The target is a bacterial methyltransferase domain-containing protein.

Target sequence: MKALDRFIQQWRMRQAMRFIPAGTRVIDIGAHEGELFQALGDRLIRGFGIEPLRKTVLDAPKFTIIPGFFPAARPAEGGWDAVTMLAVLEHVPTKEQQALATACHELLKPGGRVIITVPAKTVDHILAVLRFLRLIDGMSLEEHYGFEPADTERIFAAPRFRLLHRSRFQGGLNHLFVFERTG

Starting binder sequence: MLEFFKDPEGQKLNYEFEEALIALDVDGKDYKEKEKKAYRAFREATRKKFGYSEEEMRELDFMHGMEDLQ

Backbone model:
Amino acid sequence: MKALDRFIQQWRMRQAMRFIPAGTRVIDIGAHEGELFQALGDRLIRGFGIEPLRKTVLDAPKFTIIPGFFPAARPAEGGWDAVTMLAVLEHVPTKEQQALATACHELLKPGGRVIITVPAKTVDHILAVLRFLRLIDGMSLEEHYGFEPADTERIFAAPRFRLLHRSRFQGGLNHLFVFERTG
Amino acid sequence: MLEFFKDPEGQKLNYEFEEALIALDVDGKDYKEKEKKAYRAFREATRKKFGYSEEEMRELDFMHGMEDLQ
């Protein structure tokens, strides 16, 4: 992973970490190699990752990552404290979005959180700044054109979820959403 | 402003700001006030370290989603 791509990934993870208290059990959708679980370190009790690009299970002392697509691939037990989707939701087809929200609700304890980052729609001046700097090696923003960040609130809607936090970061290129499972 | 994020001193300041936010209780009644206070401290430390103009500081605010902080 190029240095700039790693920096951007770390920024997303650290935004999510603001909402993951110590002593939590975390599901990470799109877990890659478990970078979020490693960054959480001693704050993590147990991690469960789902990663479509994996071919085999990754077992580590505090976390497991399985191949597959959420929600078909998922842990058997519920009662999780947090589900993270960092740069994931924008790739989920519209017809599958409600099943994804339902699975999050089933897996979380009441009061558990869904923590989401999604890219902004392309904004010419923001992309121009990043492209002008000649440092966007391998980073692509075009793949995010179809997803409206505001649709995140429609997917994780009341009464099953309550919006706890919404913000922008990376110069408006990314949005952070945090929802709480109600009931 | 990308140069700030590549500079080791900028990375240190940004990391310290992120750690201050991670330490906050997001369920606290004063979370938004404490978030702003942490950002303002980070902003002032950055201005002193780098000598940035007000225009450059507003770019930093924009990069962090803090353009409404004033």

However plausible they look, all the structures and binding effects here are computed rather than measured.

## Trial 1: F5Y

Q: Does F5Y make this a weaker binder of the target?

A: No, predicted binding is about the same. In this binder loop, tyrosine lies against the target's F7 and W11 just as phenylalanine does, so the added hydroxyl seems tolerated. The starting design remains the parent sequence, the best so far.

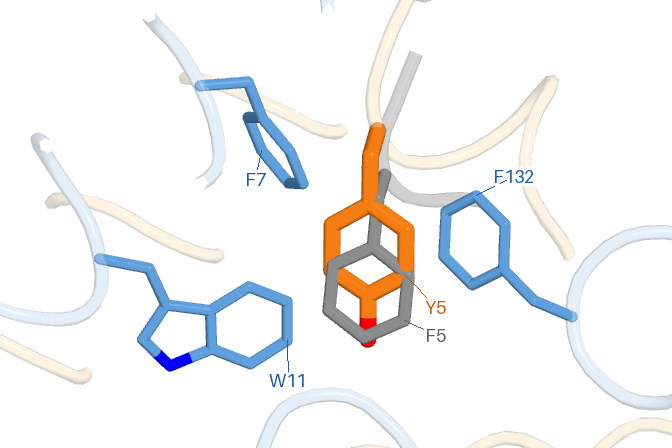
F5Y beside the target's F7, W11 and F132, with the old side chain gray, the new one orange and target residues blue. These views use one predicted model apiece and draw its polar contacts as dashes; the text counts only contacts that most of the models share.

## Trial 2: Q11H/E18M

Q: With Q11H/E18M, is binding tightened or loosened?

A: Greatly tightened, by the look of the prediction. Both swaps sit in the binder's first helix. Q11 has no steady partner, whereas histidine reaches the target's F7. Methionine gives up E18's salt bridge to the target's R14 but stretches across its W11, R14, Q15 and R18.

Arginine has a greasy stretch beneath its charged tip, which may suit a flexible nonpolar neighbor. The swaps share the credit, and both enter the parent sequence.

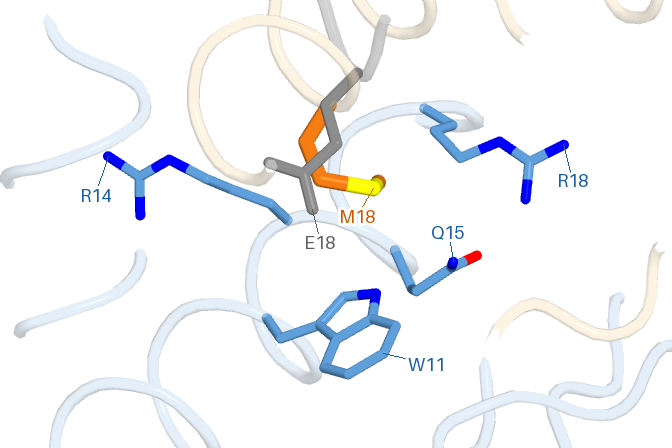
E18M with the target's W11, R14, Q15 and R18.

## Trial 3: H11R/M18L/M63F

Q: How should H11R/M18L/M63F rank against the parent sequence?

A: Below it in predicted binding. Arginine still touches the target's F7, and phenylalanine, in the third helix, adds the target's L135 to M63's contacts. Leucine, however, misses the target's Q15 and R18. Its shorter reach is one possible cause.

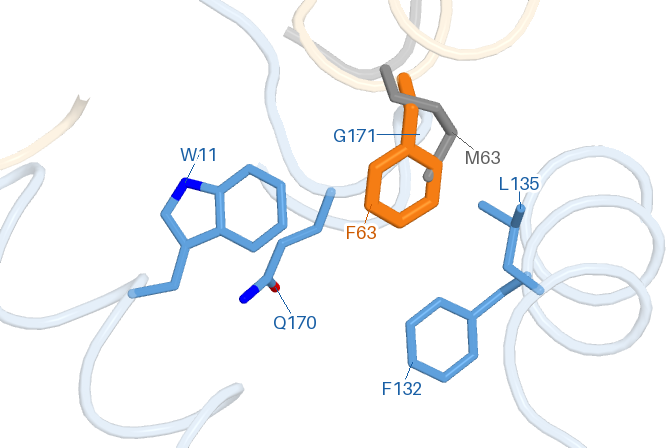
M63F with the target's W11, F132, L135, Q170 and G171.

## Trial 4: D27Y/Y31E/M63V

Q: What is the predicted binding consequence of D27Y/Y31E/M63V?

A: Decline, and a steep one. In the parent sequence, D27 forms a salt bridge with the target's R113, Y31 hydrogen-bonds to its R18, and M63 rests against its F132, Q170 and G171. The variant has no reliable modelled placement, so the cause stays open.

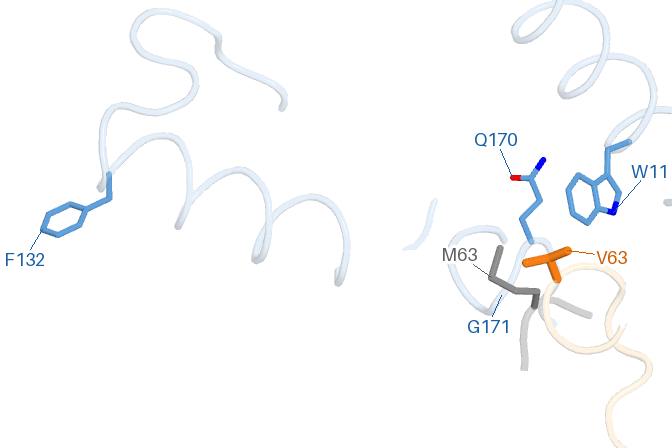
M63V with the target's W11, F132, Q170 and G171.

## Trial 5: N14H/E35A/H64T

Q: Is N14H/E35A/H64T worse at binding than the parent sequence?

A: Yes, it is predicted to be far worse. Alanine cannot make E35's salt bridge to the target's R18, while N14 and H64 normally touch the target's F7 and W11, respectively. With the modelled complex uncertain, no single swap can be blamed.

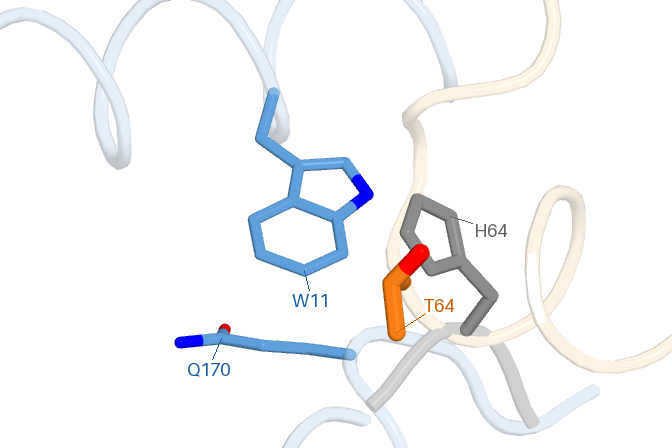
H64T with the target's W11 and Q170.

## Trial 6: D27F

Q: Does D27F represent an improvement in binding?

A: No, a large predicted regression. This loop residue trades its salt bridge with the target's R113 for contact with the target's F19, R113 and L164. The binder's E67 also loses its bridge to the target's R168. In this sequence, the new packing apparently does not cover those losses.

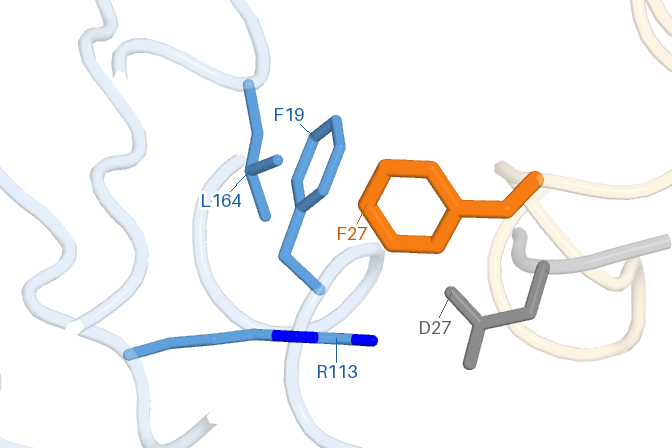
D27F with the target's F19, R113 and L164.

## Trial 7: N14W/M18E

Q: Does N14W/M18E make this a weaker binder?

A: Yes, much weaker in the prediction. Tryptophan extends N14's contact with the target's F7 to its Q10, W11 and R14. Glutamate touches the target's R14 and hydrogen-bonds to its Q15, but loses methionine's contact with its W11 and R18. Either the bulky ring or the restored charge could be responsible.

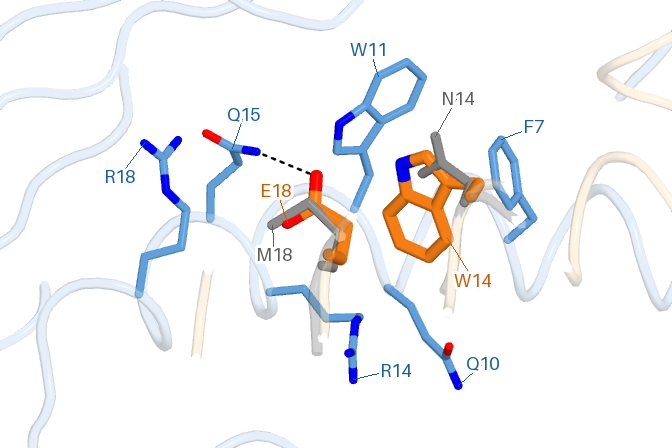
M18E and N14W with the target's F7, W11, R14 and R18.

## Trial 8: Y15E/I22L/E35D

Q: With Y15E/I22L/E35D, is binding tightened or loosened?

A: Loosened considerably, going by the model. Y15 lies against the target's R14, but glutamate finds no lasting partner, despite its complementary charge. Leucine shifts from the target's R14 toward its R43, while aspartate keeps the salt bridge to its R18. Thinner packing around that R14 may be the problem.

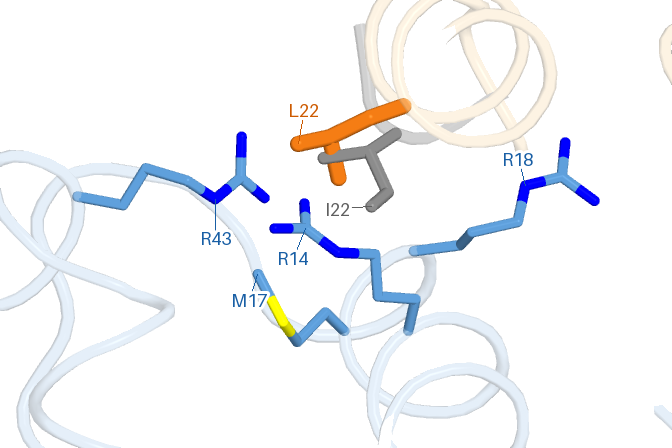
I22L with the target's R14, M17, R18 and R43.

## Trial 9: F5D

Q: Where does F5D rank against the parent sequence?

A: Far below it in predicted binding. The binder's F5 sits among the target's F7, W11 and F132, and aspartate retains only F7. A small, charged group probably suits this aromatic patch poorly. Since tyrosine is tolerated in trial 1, the ring seems to matter.

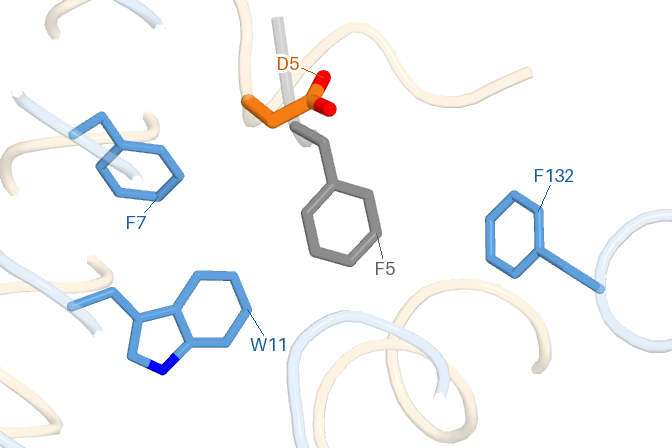
F5D with the target's F7, W11 and F132.

## Trial 10: I22M/F62M

Q: What verdict describes the predicted effect of I22M/F62M on binding?

A: Decline, by a wide margin. M22 gains contact and a backbone hydrogen bond with the target's R43 but leaves its R14, as leucine does in trial 8. M62 keeps the target's G171 and adds its R131. Isoleucine's branched shape may fit position 22 better, though it is never swapped alone.

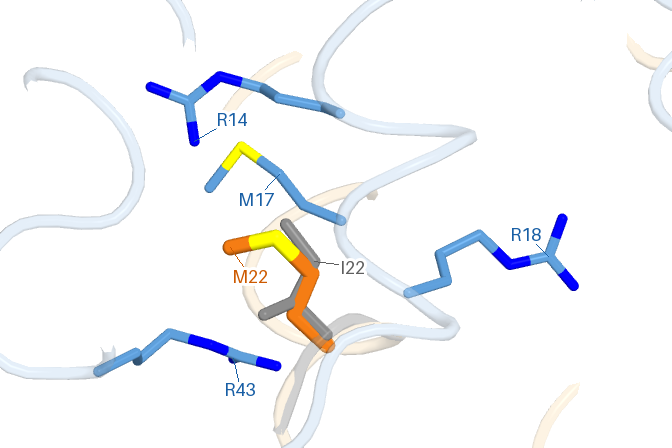
I22M with the target's R14, M17, R18 and R43.

## Trial 11: H11V/F62Y/M63S

Q: Does H11V/F62Y/M63S bind worse than the parent sequence?

A: Yes, expected binding is much worse. Valine still meets the target's F7, and tyrosine moves from the target's G171 to its R168. Serine hydrogen-bonds with the backbone of the target's Q170 and G171 but loses methionine's packing there and against F132. Those bonds may be unable to replace nonpolar bulk.

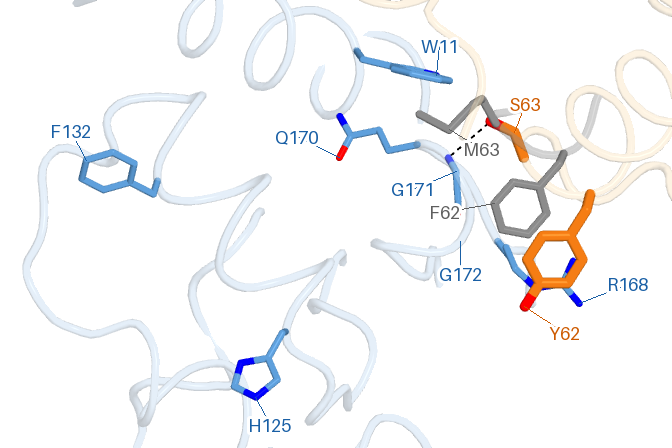
M63S and F62Y with the target's F132, R168, Q170 and G171.

## Trial 12: H11Y/Y15Q

Q: Is H11Y/Y15Q an improvement in binding?

A: No, the prediction is a major regression. The swaps alter first-helix residues that touch the target's F7 and R14. The model cannot place this variant with confidence, so there are no new contacts to explain the drop.

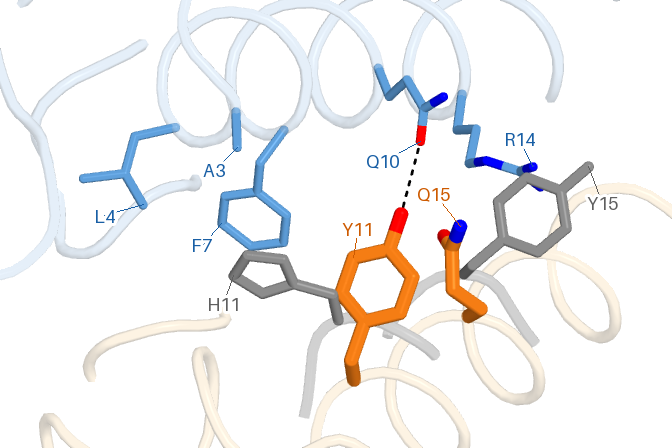
H11Y and Y15Q with the target's F7, Q10 and R14.

## Trial 13: H64T

Q: Does H64T alone weaken the binder?

A: Yes, computed binding is far weaker. Threonine still touches the target's W11, though the binder's neighboring M63 loses contact with the target's Q170. That small change hardly explains the drop. Histidine's flat ring may suit tryptophan better, and β-branched threonine is often awkward in helices. This swap could account for trial 5.

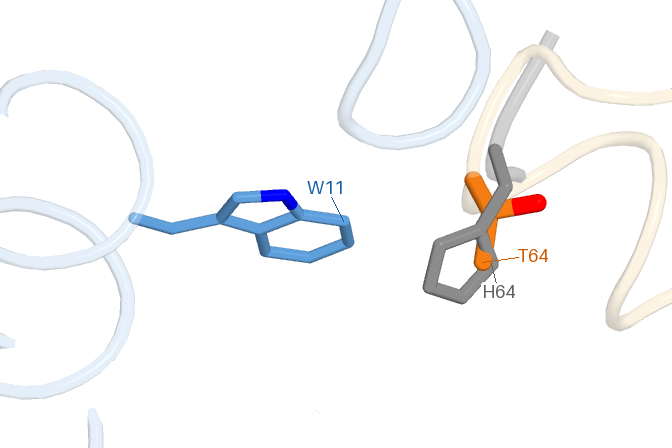
H64T with the target's W11.

## Trial 14: H11Q/Y15N/Y31D

Q: Does H11Q/Y15N/Y31D tighten or loosen binding?

A: It loosens it sharply, according to the prediction. Glutamine keeps contact with the target's F7, and asparagine touches its F7 and hydrogen-bonds to its R14. In the second helix, aspartate loses Y31's hydrogen bond to the target's R18. The binder's V26 and D27 also lose their partners, suggesting that this loop is displaced.

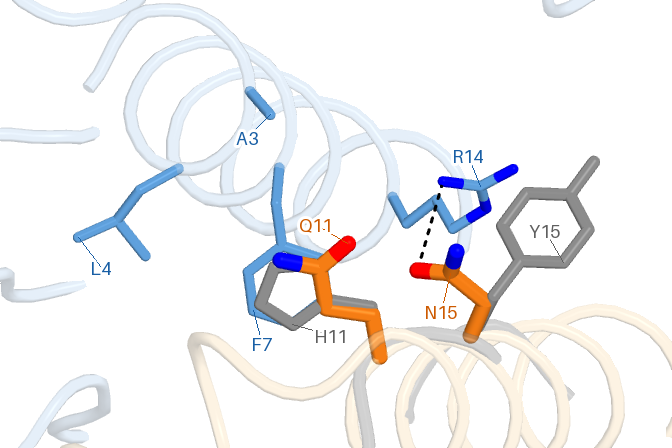
Y15N and H11Q with the target's A3, L4, F7 and R14.

## Trial 15: M1L/V26M

Q: How does M1L/V26M rank against the parent sequence?

A: Below it, as modelled. At the binder's N-terminus, leucine gives up M1's contact with the target's F132 and only grazes its R134. M26 keeps valine's contact with the target's F19 and adds its R113. The terminal loss may outweigh that gain.

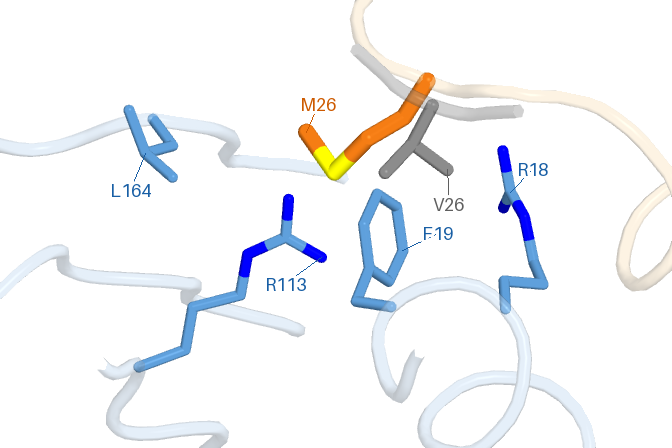
V26M with the target's R18, F19, R113 and L164.

## Trial 16: F5Y/V26P/D27F

Q: What is F5Y/V26P/D27F predicted to do for binding?

A: Improvement. Tyrosine keeps the target's F7 and F132 but leaves its W11. Proline stays against the target's F19, and F27 trades the R113 salt bridge for the target's F19 and L164. The binder's E35 also loses its bridge to the target's R18.

D27F alone fares badly and F5Y earlier looks neutral, so proline may stiffen the loop in a shape that suits the new ring. V26P is not tested alone, so this is an inference. All three swaps join the parent sequence.

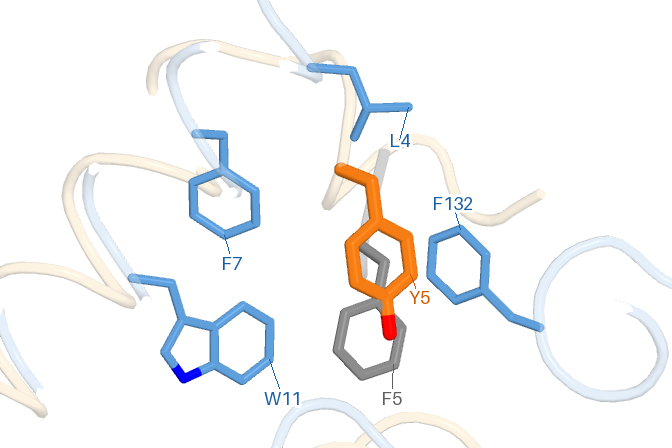
F5Y with the target's L4, F7, W11 and F132.

## Trial 17: N14H

Q: Is N14H worse at binding than the parent sequence?

A: No, it is predicted to be better. Asparagine touches the target's F7, while histidine reaches both its F7 and W11, plausibly because a compact ring fits against these aromatics. The swap is kept. Its poor showing in trial 5 may reflect its companions or the different parent sequence.

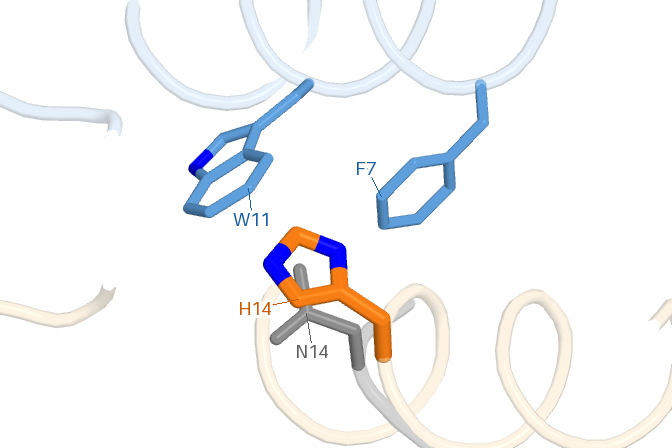
N14H with the target's F7 and W11.

## What the target wants

The best design carries F5Y/Q11H/N14H/E18M/V26P/D27F and is predicted to bind far better than the start, with a confidently modelled interface.

Final binder sequence: MLEFYKDPEGHKLHYEFMEALIALDPFGKDYKEKEKKAYRAFREATRKKFGYSEEEMRELDFMHGMEDLQ

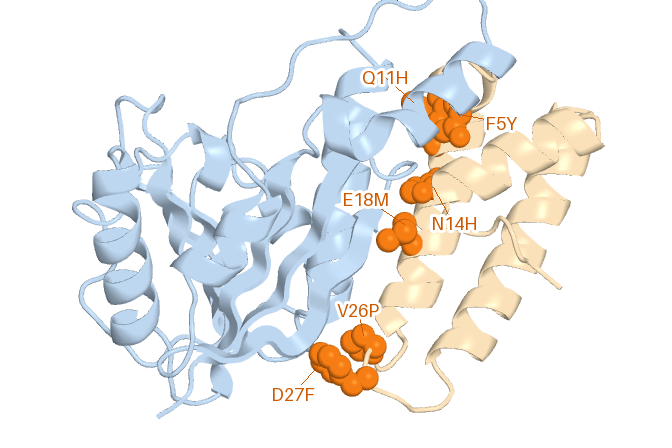
The final complex, with the target pale blue, the binder pale orange and the changed side chains as orange spheres.

The predictions favor rings around the target's F7 and W11: phenylalanine or tyrosine at binder position 5, and histidine at 11, 14 and 64. Along the target's R14 and R18, they favor packing from the binder's Y15, M18 and I22, supported by E19's salt bridges to R14 and R43 and Y31's hydrogen bond to R18.

At the edges, they favor the binder's P26 and F27 together against the target's F19, and nonpolar F62 and M63 near the target's R131, Q170 and G171.

They disfavor aspartate at binder position 5, threonine at 64, and F27 as a lone swap. Variants that put acids at 15, 18 or 31 also fare badly, though always alongside other swaps. Even on this arginine-rich surface, a well-fitted side chain often appears to be worth more than an opposite charge.